# Designing a minibinder against an HTH arsR-type protein

The target is an HTH arsR-type domain-containing protein from Anaerolineaceae.

Target sequence: MPENDLKPVFDVNDLQTMKVLVSRLRLKVLRVLIDQPSTIREVARELNIPPNRLYYHFSLLEQCGAIRVVETRLIAGILENRYRAVARKYQVKPDLLEEELGENTPVAKQSSLPSVEQEKSL

Starting binder: NEEDDEALAGLSKDDRELFFVMYELIKGLYERTGNKSKAIRLFRLLVKEKFGDREDLVEEFRRRVLGEQ

Folding the sequences together gives this model.
Amino acid sequence: MPENDLKPVFDVNDLQTMKVLVSRLRLKVLRVLIDQPSTIREVARELNIPPNRLYYHFSLLEQCGAIRVVETRLIAGILENRYRAVARKYQVKPDLLEEELGENTPVAKQSSLPSVEQEKSL
Amino acid sequence: NEEDDEALAGLSKDDRELFFVMYELIKGLYERTGNKSKAIRLFRLLVKEKFGDREDLVEEFRRRVLGEQ
């Protein structure tokens, strides 16, 4: 998958996905995978930790859809996946927790705020 | 503002970094929706998940994003 084909934004649309993404280690993994496709071993080397510590974290990220396999190779009888982030930015969807109108406040306020903040990486 | 310093000053550098990741994520939601109660509720859920019962961190978020004292 070409590196510049990442979606601009991944909308976090459920609480479990939000909890998966708010982890210091998983965010470091995700940041590496935003920069380039990588295997678990390559990310482990980048982060200077044993690969054993990453398999579960990759499974959580893949299960919630934050990363995906982009290549699988059989090398010396061992199947090895290369992963990539699905988007450049991860943000919470406005209707998280309540589908449409879960607020008990009858006030409907529209806010048109242009953002000039620095890029937030997850 | 002394209360702000105490809440965040008690966190390790790594934990403070995680707080601000959570902060920016939920602040962005608030900016897009204007929904104060949802922002506070979601931030509290994240605090409970990552730090346990730390209502002082929820108050720090409220003060910084909503301007409440």

All structures and interface outcomes here are computed predictions, not measurements.

## Step 1

Problem: Binder Lys50, in helix 2, hydrogen-bonds to the backbone of target Lys19 and Val22, rests against Val22 and lies near Arg26. What does K50N do?

Solution: The modelled interface improves, and this variant becomes the template for further substitutions. Asn50 keeps the Val22 hydrogen bond, while binder Asp14 and Asp15 gain salt bridges to target Lys28 and Arg24, respectively. A neutral side chain probably relieves repulsion from Arg26.

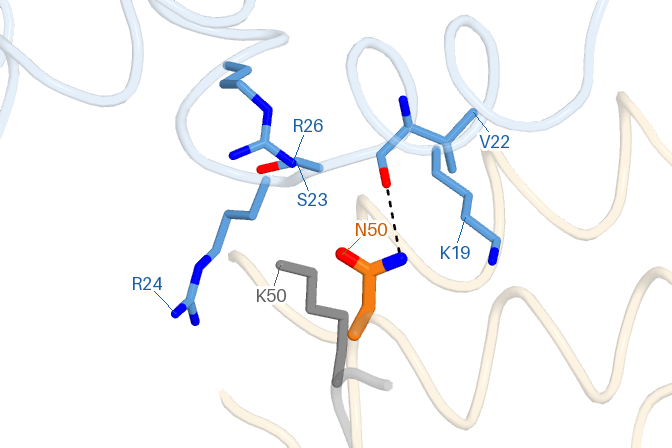
K50N, with the old side chain gray, the new one orange, and target residues including Lys19, Val22 and Arg26 blue. Only one of the repeated predictions is pictured each time, with dashes for its possible hydrogen bonds; a bond that most other predictions lack is treated as absent in the text.

## Step 2

Problem: Binder Val21, in helix 1, touches target Leu27, and binder Asn50 bonds to target Val22. How do V21L and N50A fare?

Solution: Predicted affinity decreases sharply, so the template stays. No reliable binding arrangement emerges. Leucine may crowd Leu27, and alanine cannot form side-chain hydrogen bonds.

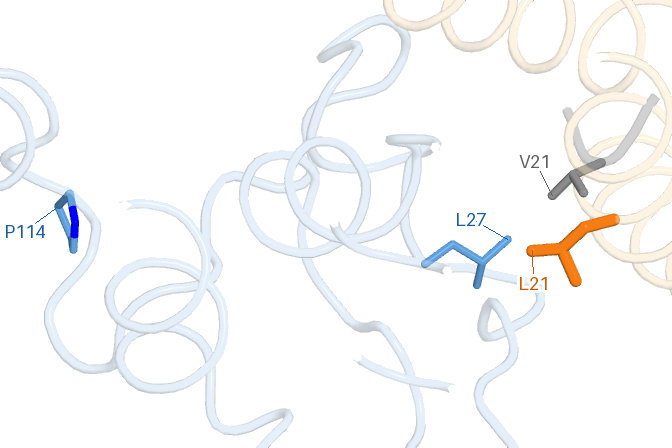
V21L beside target Leu27 and Pro114.

## Step 3

Problem: Binder Leu29 (helix 1) contacts target Val92, while binder Leu46 (helix 2) meets target Met18 and Val22. What follows from L29G and L46F?

Solution: The pair comes out far behind in the prediction and is dropped. The binder's placement becomes uncertain. Glycine may cost packing and helix stability, while phenylalanine may be too bulky.

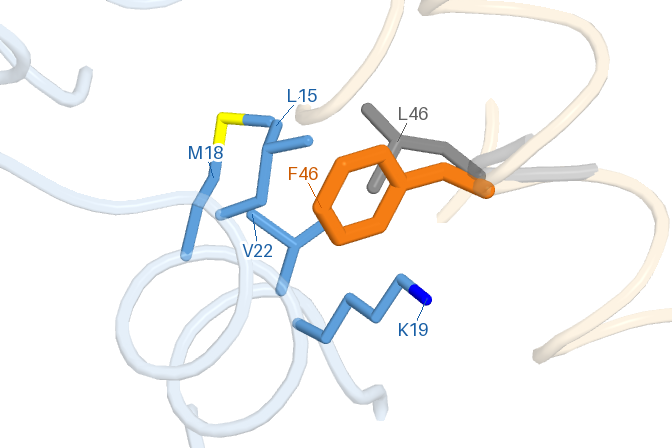
L46F overlaid on the earlier complex, near target Met18 and Val22.

## Step 4

Problem: Binder Asp15 (helix 1) pairs with target Arg24; binder Ala39 (helix 2) has no steady partner. What do D15S and A39L do?

Solution: The predicted effect is strongly negative, and neither is kept. The complex cannot be modelled confidently. Losing the salt bridge could be responsible, as could leucine's added bulk.

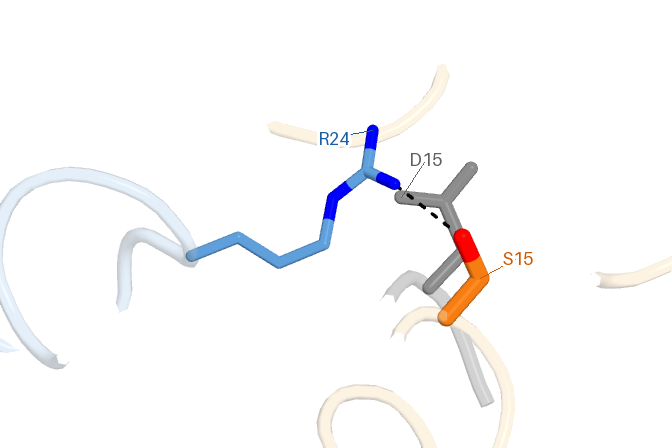
D15S beside target Arg24.

## Step 5

Problem: In binder helix 1, Asp14 pairs with target Lys28, Leu25 touches target Met18 and Val92, and Arg32 meets target Pro94. What happens with D14E, L25K and R32N?

Solution: The trio is predicted to weaken binding greatly and is discarded. No dependable arrangement is found. Placing lysine's charge against nonpolar residues is one plausible cause.

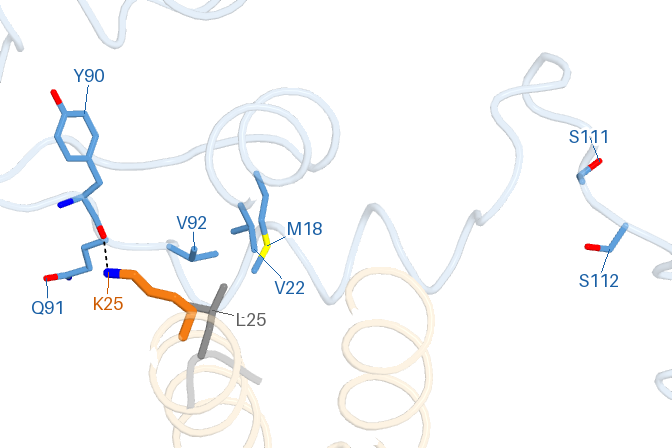
L25K near target Met18, Val22 and Val92.

## Step 6

Problem: Binder Arg32 rests on target Pro94, and binder Arg41 (helix 2) grazes target Leu101. How do R32E and R41K compare with the template?

Solution: Predicted affinity increases, and both carry forward. The binder shifts, but both positions keep their partners, so the contacts do not explain the gain.

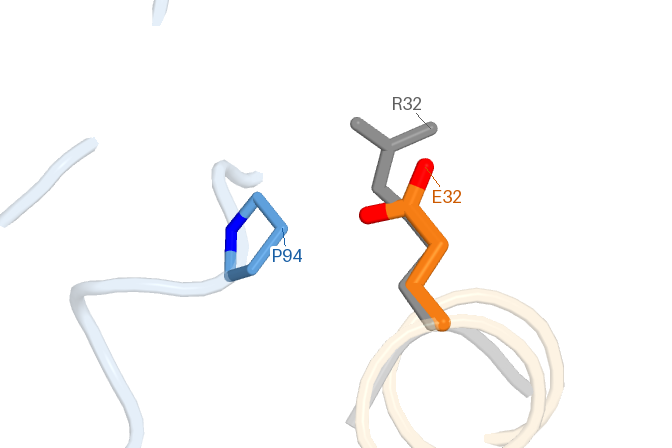
R32E beside target Pro94, with the old binder overlaid on the new complex.

## Step 7

Problem: Binder Asn50 bonds to target Val22, while Glu59 and Leu66, in binder helix 3, lack steady target contacts. What comes of N50K, E59K and L66F?

Solution: The modelled interface deteriorates markedly, and the template stands. Lys50 again approaches target Arg26, the binder moves, and its Asp14 and Asp15 salt bridges disappear. This mirrors step 1, making Lys50 the likeliest cause.

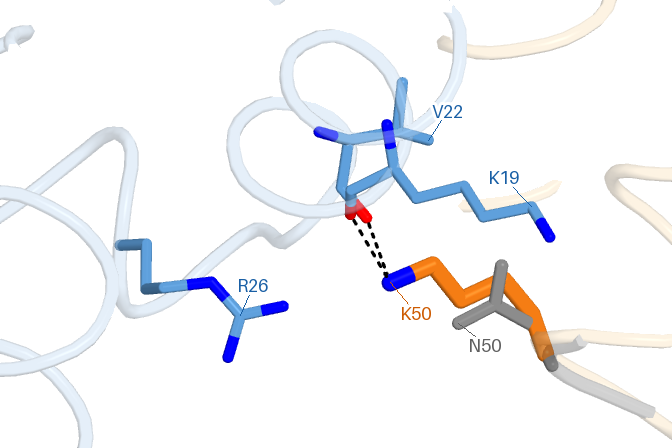
N50K in overlaid binders, near target Lys19, Val22 and Arg26.

## Step 8

Problem: Binder Lys48, in helix 2, has no lasting target contact. Does K48R matter?

Solution: Predicted affinity is essentially unchanged, so Lys48 stays. Binder Leu42 gains contact with target Leu101, but Arg48 finds no partner, which probably explains the tolerance.

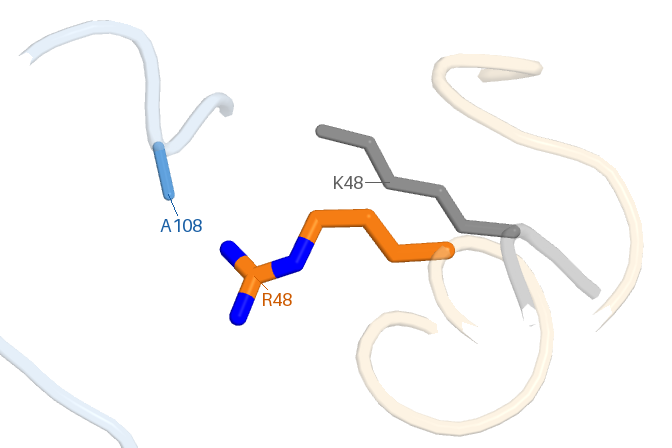
K48R with target Ala108.

## Step 9

Problem: Binder Leu25 lies against target Val92; binder Arg64 (helix 3) has no steady partner. What is the effect of L25Q and R64Q?

Solution: The pair comes out ahead in the prediction and joins the template. Gln25 still touches Val92 and adds hydrogen bonds to the backbone of target Tyr90 and Val92. The binder shifts, bringing its Ile26 onto target Met18 and its Leu29 onto target Lys93. Glutamine's amide plausibly satisfies exposed backbone groups on this strand, though it is not tested alone.

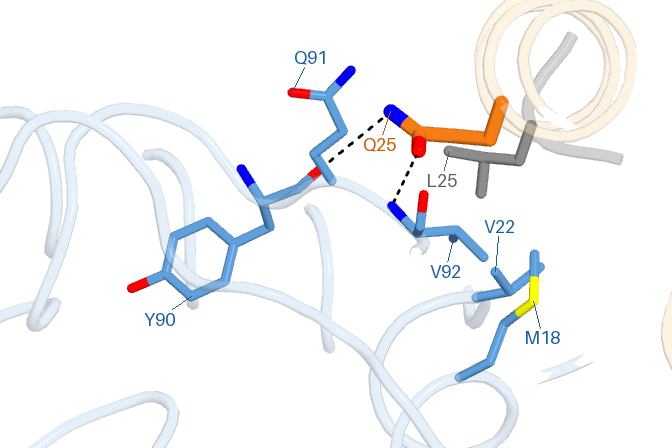
L25Q beside target Tyr90, Gln91 and Val92.

## Step 10

Problem: Binder Gln25 bonds to that strand, and binder Leu45 (helix 2) brushes target Lys19 and Leu101. What do Q25M and L45D bring?

Solution: Predicted affinity decreases steeply, and both are rejected. Met25 touches target Met18, Val22 and Val92 without the hydrogen bonds, Asp45 has no steady partner, and helix 2 loses packing as the binder moves. Either the missing amide or the new charge could be responsible.

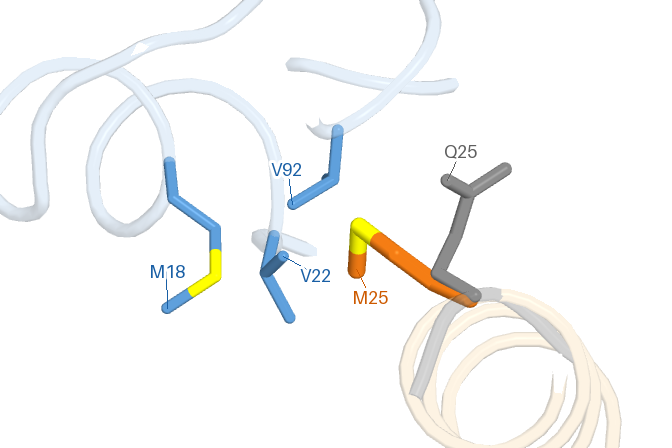
Q25M in overlaid binders, near target Met18, Val22 and Val92.

## Step 11

Problem: Binder Val21 contacts target Leu27, and binder Phe51 (helix 2) just reaches target Arg24. How do V21A and F51Y perform?

Solution: The modelled interface deteriorates severely, leaving the template as it is. Ala21 loses Leu27, while Tyr51 remains marginal. Together with step 2, this suggests that valine's size suits position 21, although neither step isolates it.

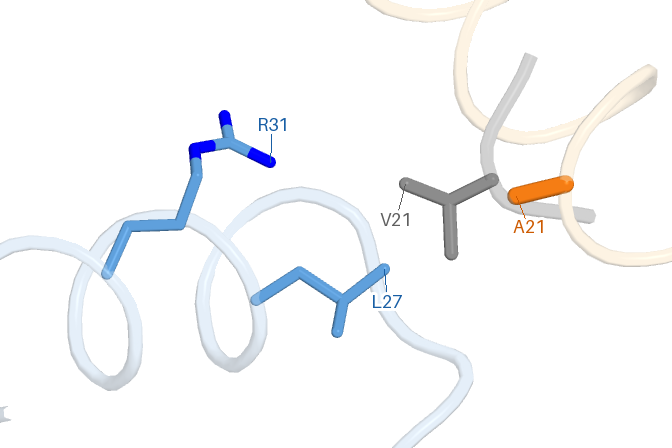
V21A near target Leu27 and Arg31.

## Step 12

Problem: Binder Lys41 now touches target Leu101 and pairs with Glu103, while binder Asn50 has a backbone hydrogen bond with target Arg24. What about K41L and N50Q?

Solution: They are predicted to weaken binding substantially and are set aside. The binder shifts, Leu41 loses both partners, and Gln50 bonds to and rests on target Val22. The lost salt bridge or glutamine's extra length may be the cause.

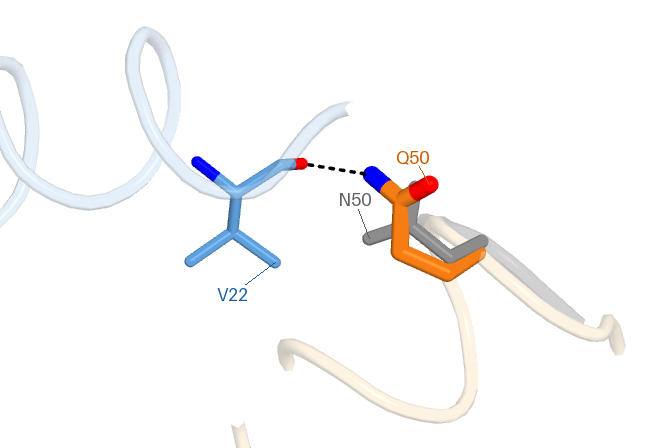
N50Q in overlaid binders, beside target Val22.

## Step 13

Problem: In binder helix 2, Ala39 lacks a steady partner, Leu45 skims target Lys19 and Leu101, and Glu49 forms a salt bridge with that lysine. What results from A39S, L45I and E49D?

Solution: The predicted effect is positive, and all three enter the template. Ile45 nestles against target Leu15, Lys19 and Leu101, Asp49 keeps the salt bridge, and Ser39 grazes target Leu97. Binder Ile26 and Leu42 lose target Met18. Fuller packing by isoleucine may outweigh that loss, but the contributions cannot be separated.

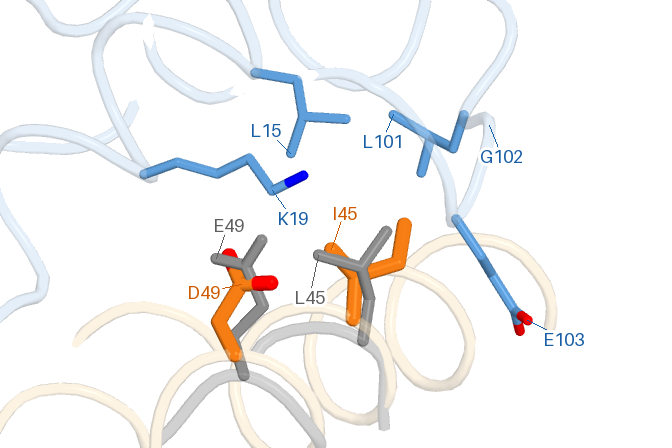
L45I and E49D near target Leu15, Lys19 and Leu101.

## Step 14

Problem: Binder Glu32 leans on target Pro94, and binder Lys48 has no steady partner. What do E32K and K48R change?

Solution: The predicted effect is neutral, and neither is adopted. Lys32 still touches Pro94, suggesting that this contact depends little on charge.

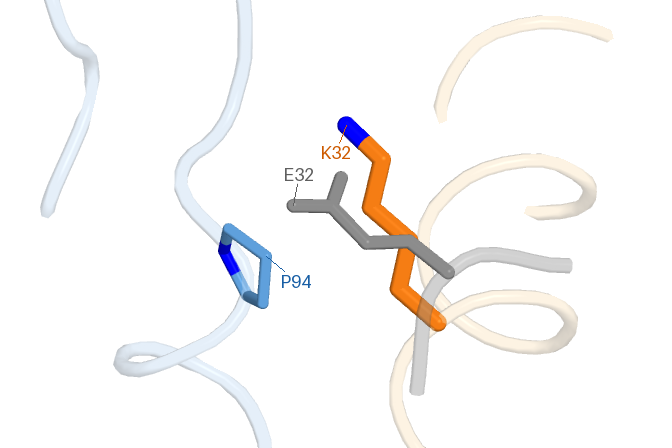
E32K beside target Pro94.

## Step 15

Problem: Binder Glu59 makes no steady target contact. What does E59K do alone?

Solution: It comes out about level in the prediction, so Glu59 remains. Lys59 also finds no partner, and probably did not cause the decline in step 7.

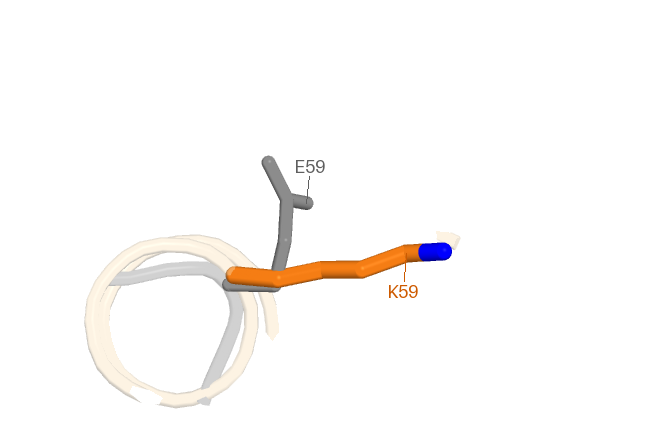
E59K, with no target residue close enough to draw.

## Step 16

Problem: Binder Ile45 contacts target Leu15, Lys19 and Leu101; binder Leu46 contacts target Met18, Lys19 and Val22. How do I45T and L46G fare?

Solution: The predicted effect is heavily negative, and the template holds. The binder can no longer be placed reliably. Both substitutions remove nonpolar surface that probably anchors it, and glycine may also loosen helix 2.

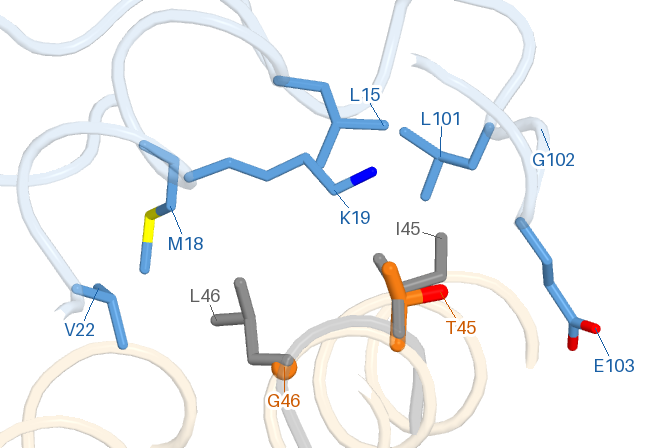
I45T and L46G overlaid on the earlier complex, near target Leu15, Met18, Lys19, Val22 and Leu101.

## Step 17

Problem: Binder loop residues Asp4 and Ala9 lack steady target contacts, while binder Glu32 meets target Pro94. What follows from D4N, A9K and E32K?

Solution: Predicted affinity hardly moves, and none is retained. Lys32 keeps Pro94, and the loop positions stay unengaged. Binder Ile26 and Leu42 regain target Met18, so extra contacts apparently need not help.

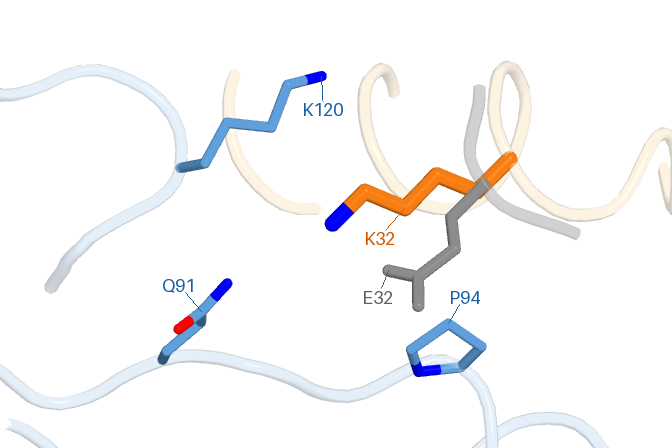
E32K near target Gln91, Pro94 and Lys120.

## Step 18

Problem: In binder helix 2, Lys41 lightly touches target Leu101, and Leu42 sits against target Leu96. What happens with K41F and L42Y?

Solution: The variant falls far behind in the prediction and is discarded. Tyr42 reaches target Leu15, Met18, Leu96 and Leu97 and bonds to the Leu96 backbone, but Phe41 has no steady partner. The binder shifts, and its Leu29 loses target Lys93. The rings may disturb the overall fit, though the contacts give no clear explanation.

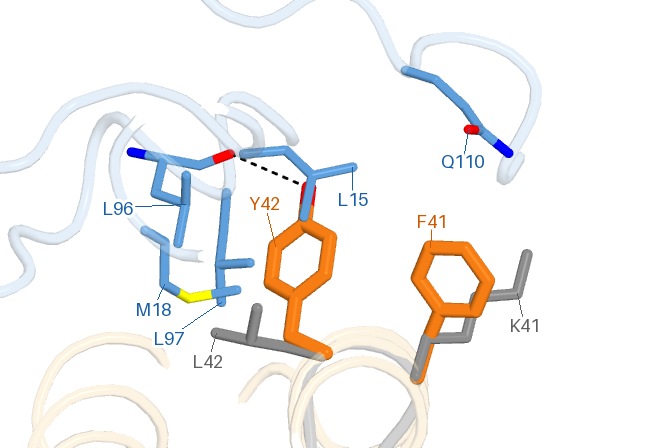
L42Y and K41F in overlaid binders, near target Leu15, Met18, Leu96 and Leu97.

## Step 19

Problem: Binder Asp5, in a loop, has no steady partner, and binder Glu32 touches target Pro94. What do D5P and E32K do?

Solution: The modelled interface is about as good as before, so the template stays. Despite a shift, Lys32 keeps Pro94, and binder Leu42 gains target Met18. Pro5 is probably tolerated because it lies outside the interface.

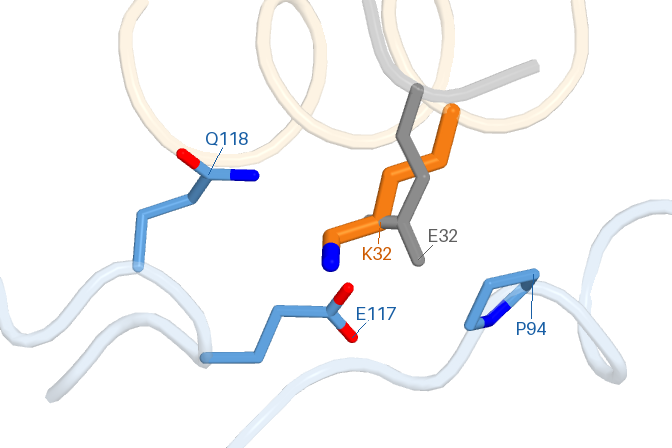
E32K near target Pro94, Glu117 and Gln118.

## The resulting design

The best design is the template from step 13, which comes out far ahead of the start in the prediction, with a confidently modelled interface. It carries L25Q, R32E, A39S, R41K, L45I, E49D, K50N and R64Q.

Final binder: NEEDDEALAGLSKDDRELFFVMYEQIKGLYEETGNKSKSIKLFRILVKDNFGDREDLVEEFRRQVLGEQ

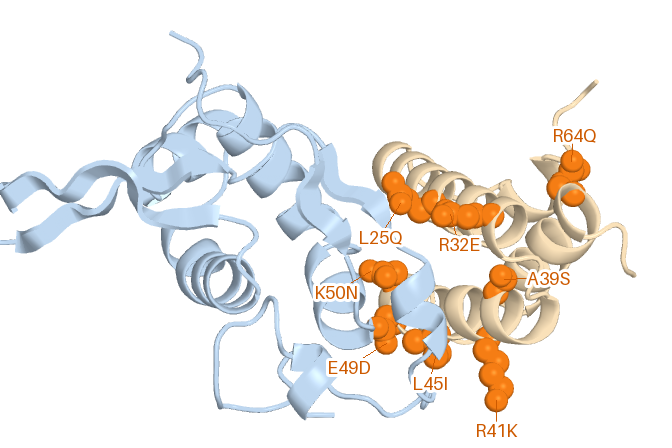
The final complex, with the target pale blue, the binder pale orange and side chains that differ from the start as orange spheres.

## What this target wants from a binder

The predictions favor medium-sized nonpolar side chains along two binder helices. In helix 1, Leu18 and Met22 cover target Val22, Val21 meets target Leu27, and Leu29 lies along target Val92 to Pro94. In helix 2, Leu42 meets target Leu96, while Ile45 and Leu46 cover the target's Leu15, Met18 and Lys19.

Around this core, they favor matched polar groups: acidic residues at binder positions 14, 15 and 49 facing target Lys28, Arg24 and Lys19, respectively, glutamine at 25 for the target strand's backbone, and asparagine at 50 for the backbone of target Val22. Binder positions 32 and 59 accept either charge.

The predictions argue against lysine at binder position 50, near target Arg26. Less certainly, because these substitutions come in combinations, they disfavor glycine at 29 or 46, resizing Val21, charge at 25 or 45, removing the charge at 15 or 41, and aromatic rings at 41, 42 or 46.